Q: How does an antibody grip a largely helical surface where acidic side chains sit among arginines and hydrophobic groups? That is the problem posed by this site on the transcription modulator YdgT from Edwardsiella.

The target sequence is: MNVDEFLHKFRKVNNSDSLEKLFDHLNYSLHDERDIINMYRAADHRRAELVSGGRLFDVGCVPKEIWHYVV

The starting Fv, numbered sequentially along each chain, is: VH: QVQLVQSGAEVKKPGASVKVSCKASGYIFTYYNINWMRQAPGQGLEWMGWISTSSGSTTYADKFQGRVTFTLDTSISTAYMELSRLRSDDTAVYYCARSRPHSKASRFDKWGQGTLVTVSS VL: DVVMTQSPLSLPVTLGQPASISCRSSQSLLTSTGFTFLHWYLQKPGQSPQLLIYLASVPVWGVPDRFSGSGSGTDFTLKISRVEAEDVGVYYCMQDLQTPFTFGQGTKLEIK

Predicted starting complex, target first:
Amino acid sequence: MNVDEFLHKFRKVNNSDSLEKLFDHLNYSLHDERDIINMYRAADHRRAELVSGGRLFDVGCVPKEIWHYVV
Amino acid sequence: QVQLVQSGAEVKKPGASVKVSCKASGYIFTYYNINWMRQAPGQGLEWMGWISTSSGSTTYADKFQGRVTFTLDTSISTAYMELSRLRSDDTAVYYCARSRPHSKASRFDKWGQGTLVTVSS
Amino acid sequence: DVVMTQSPLSLPVTLGQPASISCRSSQSLLTSTGFTFLHWYLQKPGQSPQLLIYLASVPVWGVPDRFSGSGSGTDFTLKISRVEAEDVGVYYCMQDLQTPFTFGQGTKLEIK
Repeated sequence: MNVDEFLHKFRKVNNSDSLEKLFDHLNYSLHDERDIINMYRAADHRRAELVSGGRLFDVGCVPKEIWHYVV
Repeated sequence: QVQLVQSGAEVKKPGASVKVSCKASGYIFTYYNINWMRQAPGQGLEWMGWISTSSGSTTYADKFQGRVTFTLDTSISTAYMELSRLRSDDTAVYYCARSRPHSKASRFDKWGQGTLVTVSS
Repeated sequence: DVVMTQSPLSLPVTLGQPASISCRSSQSLLTSTGFTFLHWYLQKPGQSPQLLIYLASVPVWGVPDRFSGSGSGTDFTLKISRVEAEDVGVYYCMQDLQTPFTFGQGTKLEIK
């Protein structure tokens, strides 16, 4: 499962509490390294969307200022 | 915006104690653990331990066991680090950083601004 | 404790040129599940550290494409394909395979 497919799953929830519960479920249930890494990347992307008032961004298109102090 | 804001710089004498606060905002505090690191002048980073924000369970690096205590006040989303019996070689900048529990990586993705603690006679 | 050793400790680089930083661990950071518990941080002058790369090779969102991480087991590399002025600071590798979590000594990157 790629990053976009996991992001679609995370977009079915609209608040941080539900997001983090889904993250915990996936983190427990996934076993393949690539799936887990892609899930982590999608979760981070969705976290950025939720702190931006729920705005949706294409994968990799979250503005740098949202990532605050990343680089 | 996710933030960790630490208390201000402290000047202490040897033998005293210091308590540094770390206030979280912009996220659900109990979903992330708080780690404590320090950095002595001109030196690298040193991990001191962590506290679970959901349970209050602590892990201390052996070097600090018996001198450091981590505590929480979850009602104000704040973690505390208290270091006792201070020595001059405890002079450092102290950092808090969050990490997501049950992740395959302890990613310290947000850090506080640091708190300078100076221990001098 | 897992000892993390970085080289070089000082890295002067000409703008636009590549840079490479090495990190070695005293024991393997690769688990049977395929994860490598090695991470890279940058501390820019006067700032707190920032996570750049986790699990040896996974970039954090917003980190420029010029940064890449590689390695497995005990030998790891951070590469910057073309150094920019904003890349100045101290780079640390860190392991979280076991407690205490430990950092390398740091590599100070500066523009010459």

A: It has to match charges and cover nonpolar surface without stranding polar groups. All structures and binding effects here are computed predictions, not experimental measurements.

Q: Is binding impaired by heavy Arg107Gly with light Phe35Leu and Leu55Gln?

A: Yes, it's predicted to be severely impaired, so the starting design remains the current lead. There, heavy Arg107 forms a salt bridge with target Asp44, light Phe35 rests against target Glu33 and Ile36, and light Leu55 meets target Ile37. The mutant can't be placed reliably. Losing both charge pairing and hydrophobic cover could explain that, but no single change can be blamed.

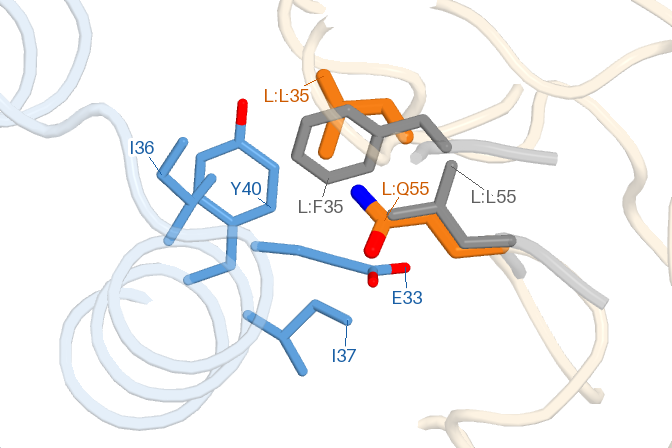
Light Phe35Leu and Leu55Gln are overlaid on the earlier pose near target Glu33, Ile36 and Ile37, with old side chains gray, new ones orange and target residues blue. Only one of the repeated predictions is pictured each time, with dashes for its possible hydrogen bonds; the description keeps to bonds found in a majority of the models.

Q: Would heavy His102Tyr and Ser106Gln with light Val60Leu count as affinity-maturing?

A: Yes, predicted affinity matures, and this becomes the current lead. Heavy 102 keeps its backbone hydrogen bond to target Asn27, and heavy 106 still makes no lasting contact. The longer light Leu60 now grazes target Asp44 and Val71, while heavy Lys110 also reaches that valine. The added packing may help, though the changes aren't separated.

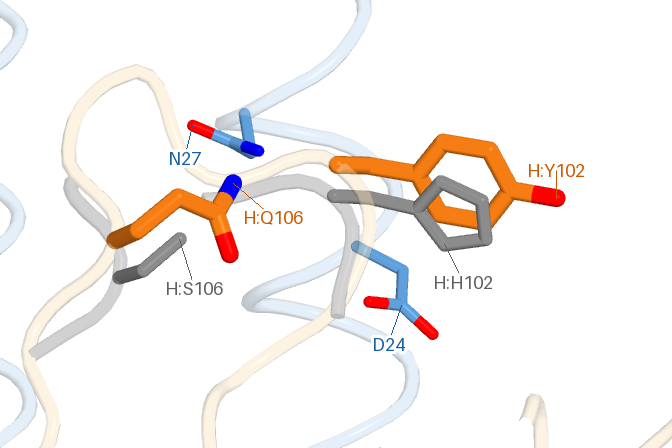
Heavy His102Tyr and Ser106Gln appear with target Asp24 and Asn27.

Q: Is heavy Tyr102Asn with light Gly34Lys and Trp61Ala an upgrade?

A: No, a large predicted downgrade. Light Trp61 spreads across target Arg41, Asp44, Val59, Gly60 and Trp67, and hydrogen-bonds to that arginine's backbone. Alanine retains only the contact with target Trp67, and some heavy-chain packing disappears too. Contacts at the other changed positions persist, so losing the broad indole ring is the likeliest cause.

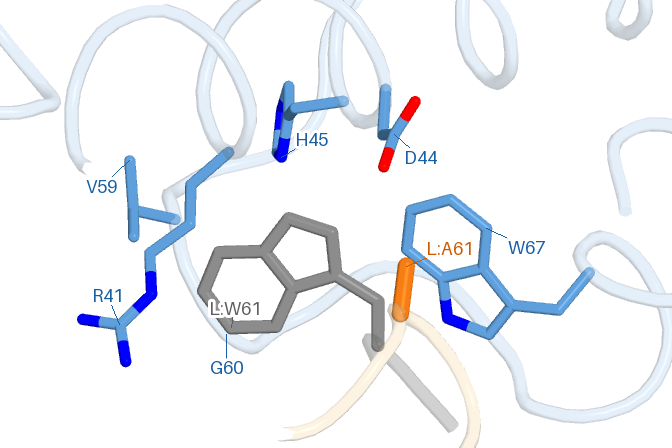
Light Trp61Ala appears with target Arg41, Asp44, Val59, Gly60 and Trp67.

Q: I'm tempted to drop heavy Ser57Gly. Would I miss a better binder?

A: No, it's predicted to bind about the same and isn't kept. Neither serine nor glycine engages the target steadily from this CDR-H2 position.

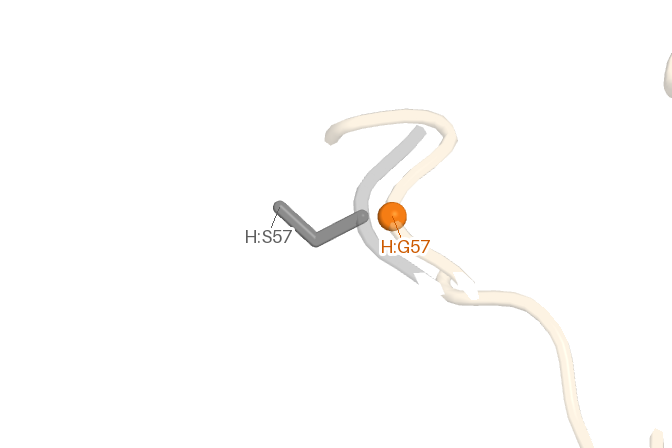
Heavy Ser57Gly is shown with no target residue near enough to draw.

Q: I'm worried light Thr33Leu might wreck binding. Should I be?

A: No, it seems to leave modelled binding alone, and the current lead stands. Threonine has no stable contact and leucine only brushes target Glu33, probably burying too little surface to matter.

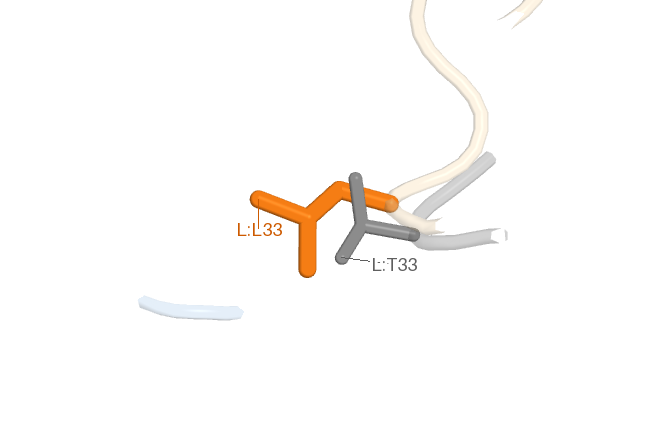
Light Thr33Leu is shown with no target residue in drawing range.

Q: Is binding impaired by heavy Lys104Ala?

A: Yes, greatly, according to the prediction. The lysine lies against target Ile36 and Tyr40, and its backbone hydrogen-bonds to that tyrosine. With alanine, no dependable binding arrangement emerges. Since the lysine has no salt bridge, its long hydrocarbon stem may be what matters.

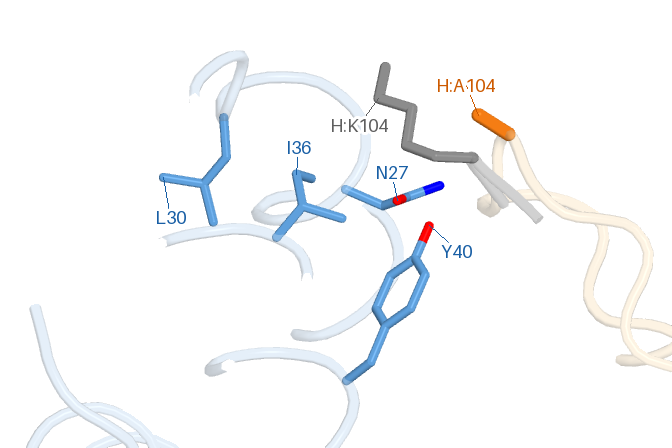
Heavy Lys104Ala is overlaid on the earlier pose beside target Asn27, Leu30, Ile36 and Tyr40.

Q: Would heavy Arg107Lys be considered an affinity-maturing change?

A: No, it erodes predicted affinity. Lysine keeps the salt bridge to target Asp44 and even avoids the close approach to positively charged target Arg47, so the contacts don't explain the loss. Arginine's flat guanidinium group may pair with the carboxylate in a better geometry.

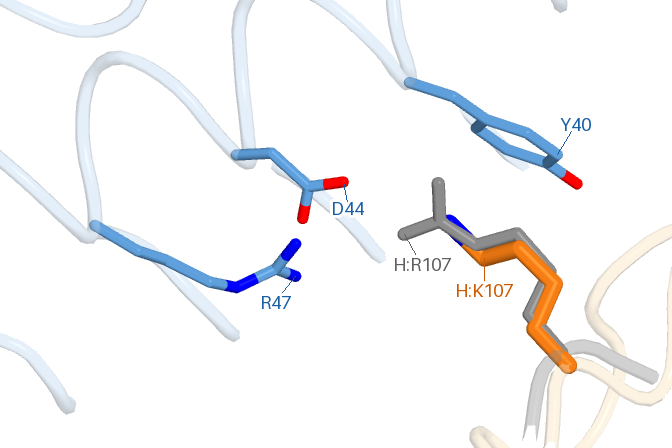
Heavy Arg107Lys appears with target Tyr40, Asp44 and Arg47.

Q: Is heavy Arg107Tyr an upgrade?

A: No, a steep downgrade in computed binding. The bridge to target Asp44 gives way to a glancing contact with target Tyr40. Heavy Lys104 also loses its packing against that ring, as does heavy Tyr31 against target Asp17. Alongside the lysine result, this suggests that both charge and shape count here.

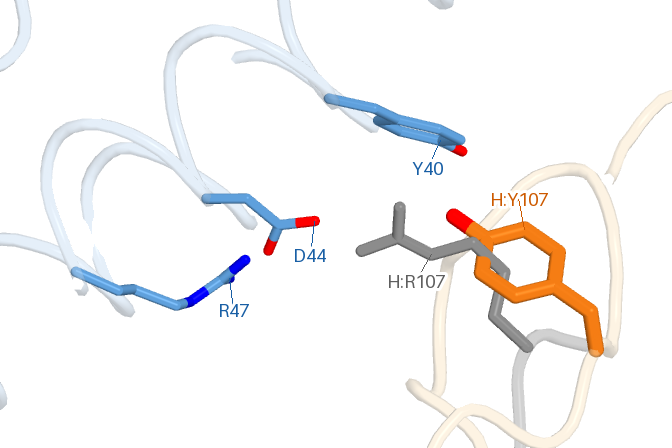
Heavy Arg107Tyr appears with target Tyr40, Asp44 and Arg47.

Q: I'm tempted to skip heavy Ile28Val and Arg100Lys with light Phe35Pro. Would I miss a better binder?

A: No, skip it; predicted binding declines sharply. In the current lead, heavy Arg100 bridges target Glu20 and Asp24 and leans on target Phe23. Heavy Ile28 covers target Ser16 and Asp17, and light Phe35 covers target Glu33 and Ile36. The mutant has no trustworthy placement. Lysine may span the acids poorly, or proline may distort CDR-L1.

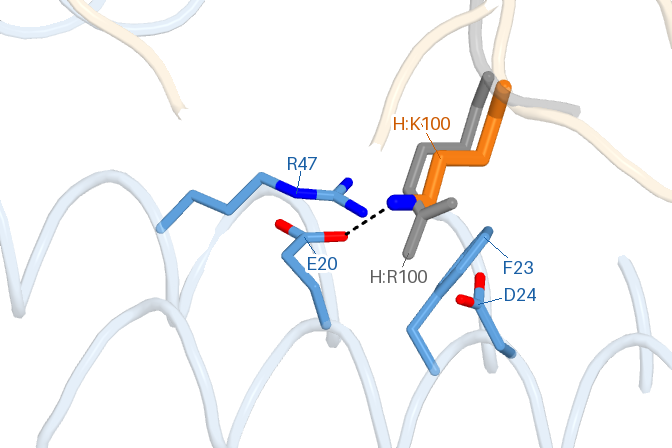
Heavy Arg100Lys appears with target Glu20, Phe23, Asp24 and Arg47.

Q: Should I worry that heavy Thr30Lys with light Leu30Val and Phe35Leu might wreck binding?

A: No, it's expected to enhance it, and this becomes the current lead. Heavy Lys30 newly skims target Asp17, a suitable charge partner, while light 30 stays out of contact. Light Leu35 keeps phenylalanine's partners and adds target Ile37, as light Leu55 shifts from that isoleucine to target Tyr40. Heavy Lys104 trades packing against target Tyr40 for a hydrogen bond to the backbone of target Asn27. Which change helps is unresolved.

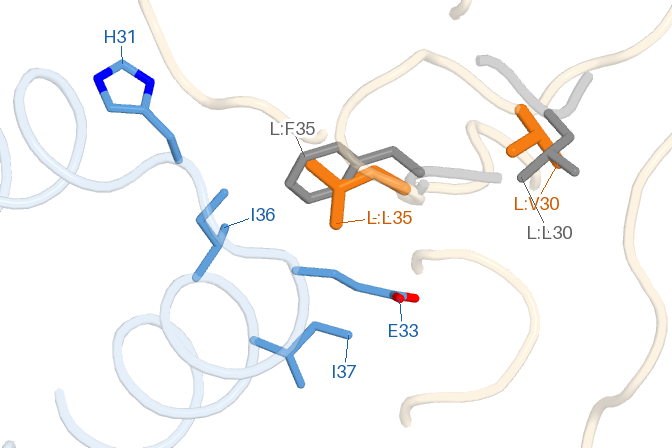
Light Phe35Leu and Leu30Val appear with target His31, Glu33, Ile36 and Ile37.

Q: Is binding impaired by heavy Tyr31His and Arg100Trp with light Tyr54Phe?

A: Yes, modelled binding is badly impaired. Heavy Trp100 lies against target Phe23, Tyr40 and Arg47 but can't replace arginine's salt bridges to target Glu20 and Asp24. Heavy His31 still hydrogen-bonds to target Asp17, and light 54 still meets target Tyr40. The lost bridges are therefore the main suspect, although heavy Ile28 also loses its contacts.

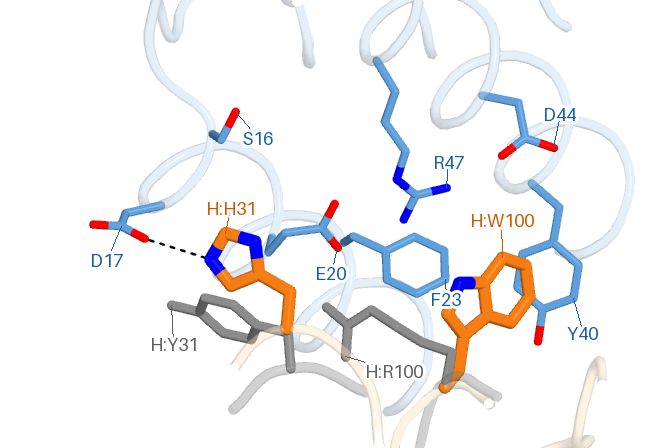
Heavy Arg100Trp and Tyr31His appear with target Asp17, Glu20, Phe23, Tyr40 and Arg47.

Q: Would heavy Tyr31Gln mature affinity?

A: No, computed affinity erodes. Tyrosine hydrogen-bonds to the side chain and backbone of target Asp17 and presses against it and target Glu20. Glutamine keeps the glutamate contact but bonds to target Ser16 instead. The rigid ring probably supplies coverage and positioning that a flexible amide can't.

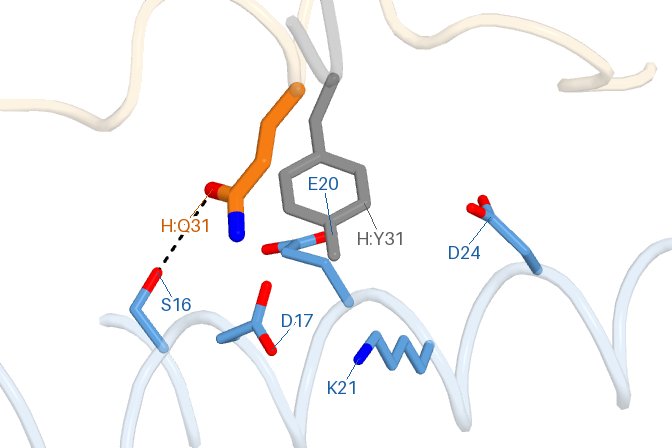
Heavy Tyr31Gln appears with target Ser16, Asp17 and Glu20.

Q: Is light Phe37Lys an upgrade?

A: Yes, a predicted upgrade, and it becomes the current lead. Neither side chain touches the target consistently. Light Leu55 returns from target Tyr40 to Ile37, and light Leu35 lets go of target Ile36 and Ile37. These shifts don't readily explain the gain, which might reflect loop shape or longer-range electrostatics.

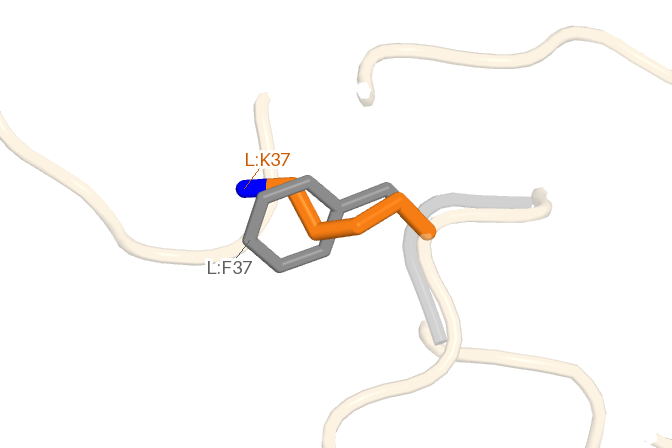
Light Phe37Lys is shown with no target residue near enough to draw.

Q: I'm tempted to drop the mutant with heavy Ile28Phe, Ala105Val and Asp109Glu. Would I miss a better binder?

A: No, drop it; predicted binding declines. Heavy Phe28 keeps contact with target Ser16 and Asp17, and heavy Val105 sits more fully against target Tyr40. But heavy 109 leaves target Val71 and brings its negative charge near target Asp44, while contacts with target Val70 vanish. Those costs may outweigh a new salt bridge from heavy Lys30 to target Asp17.

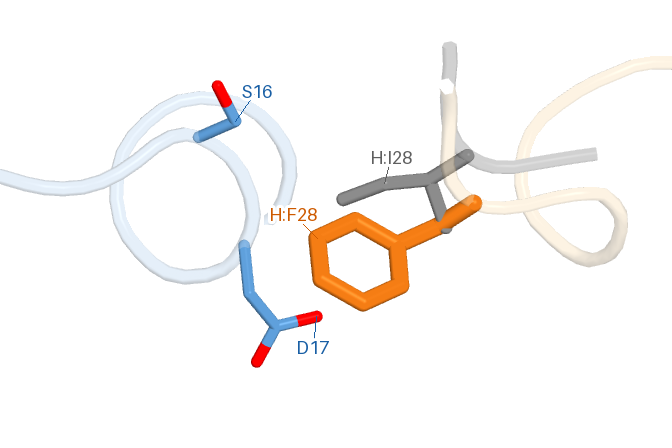
Heavy Ile28Phe appears with target Ser16 and Asp17.

Q: I'm worried heavy Ile28Thr and Tyr102His with light Leu35Phe might wreck binding. Should I be?

A: No, predicted binding is about the same, and the current lead stays. Heavy Thr28 gives up target Ser16 and Asp17. Heavy His102 keeps the backbone bond to target Asn27 and adds packing and a hydrogen bond with target Tyr28, while light Phe35 regains target Ile36. Gains and losses may cancel.

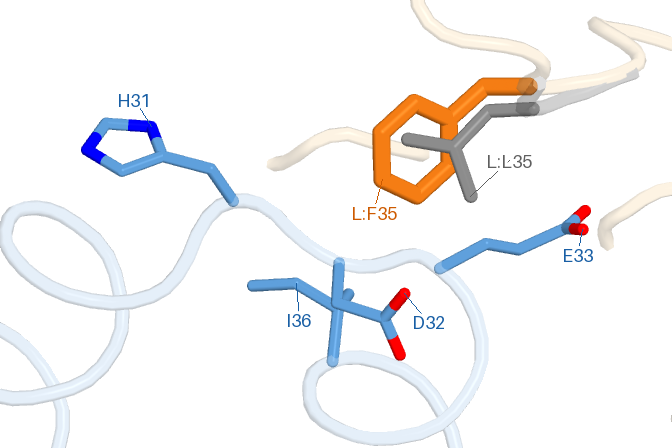
Light Leu35Phe appears with target His31, Asp32, Glu33 and Ile36.

Q: Which design comes out best overall?

A: The one carrying heavy Thr30Lys, His102Tyr and Ser106Gln with light Leu30Val, Phe35Leu, Phe37Lys and Val60Leu. It's predicted to bind far better than the start, with a confidently modelled interface.

Its sequence is: VH: QVQLVQSGAEVKKPGASVKVSCKASGYIFKYYNINWMRQAPGQGLEWMGWISTSSGSTTYADKFQGRVTFTLDTSISTAYMELSRLRSDDTAVYYCARSRPYSKAQRFDKWGQGTLVTVSS VL: DVVMTQSPLSLPVTLGQPASISCRSSQSLVTSTGLTKLHWYLQKPGQSPQLLIYLASVPLWGVPDRFSGSGSGTDFTLKISRVEAEDVGVYYCMQDLQTPFTFGQGTKLEIK

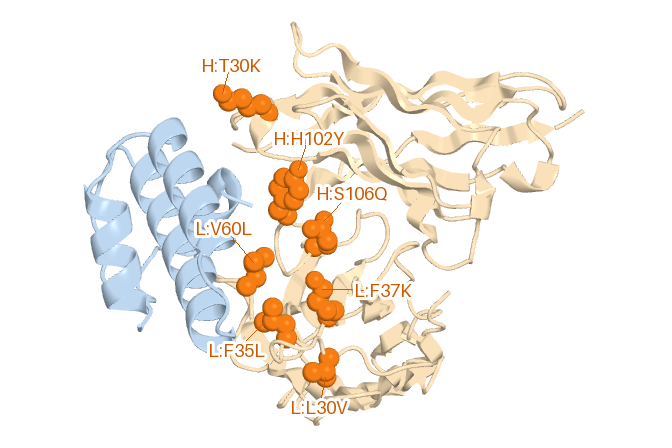
The final complex shows the target in pale blue and the binder in pale orange, with side chains that differ from the start as orange spheres.

Q: What does this target want from a binder?

A: The predictions favor arginines at heavy 100, facing target Glu20 and Asp24, and heavy 107, facing target Asp44. They also favor a long lysine at heavy 104 beside target Ile36 and Tyr40, a hydrogen-bonding tyrosine at heavy 31 against target Asp17, and a broad tryptophan at light 61 reaching target Arg41 and Trp67. Single changes support heavy 31, 104 and 107, as well as lysine over phenylalanine at light 37; the case for heavy 100 and light 61 rests on contacts and combined changes.

Heavy 57 and light 33 look tolerant. Avoid trimming the large anchors, neutralizing the arginines or assuming lysine can replace them, and probably avoid bringing negative charge near target Asp44.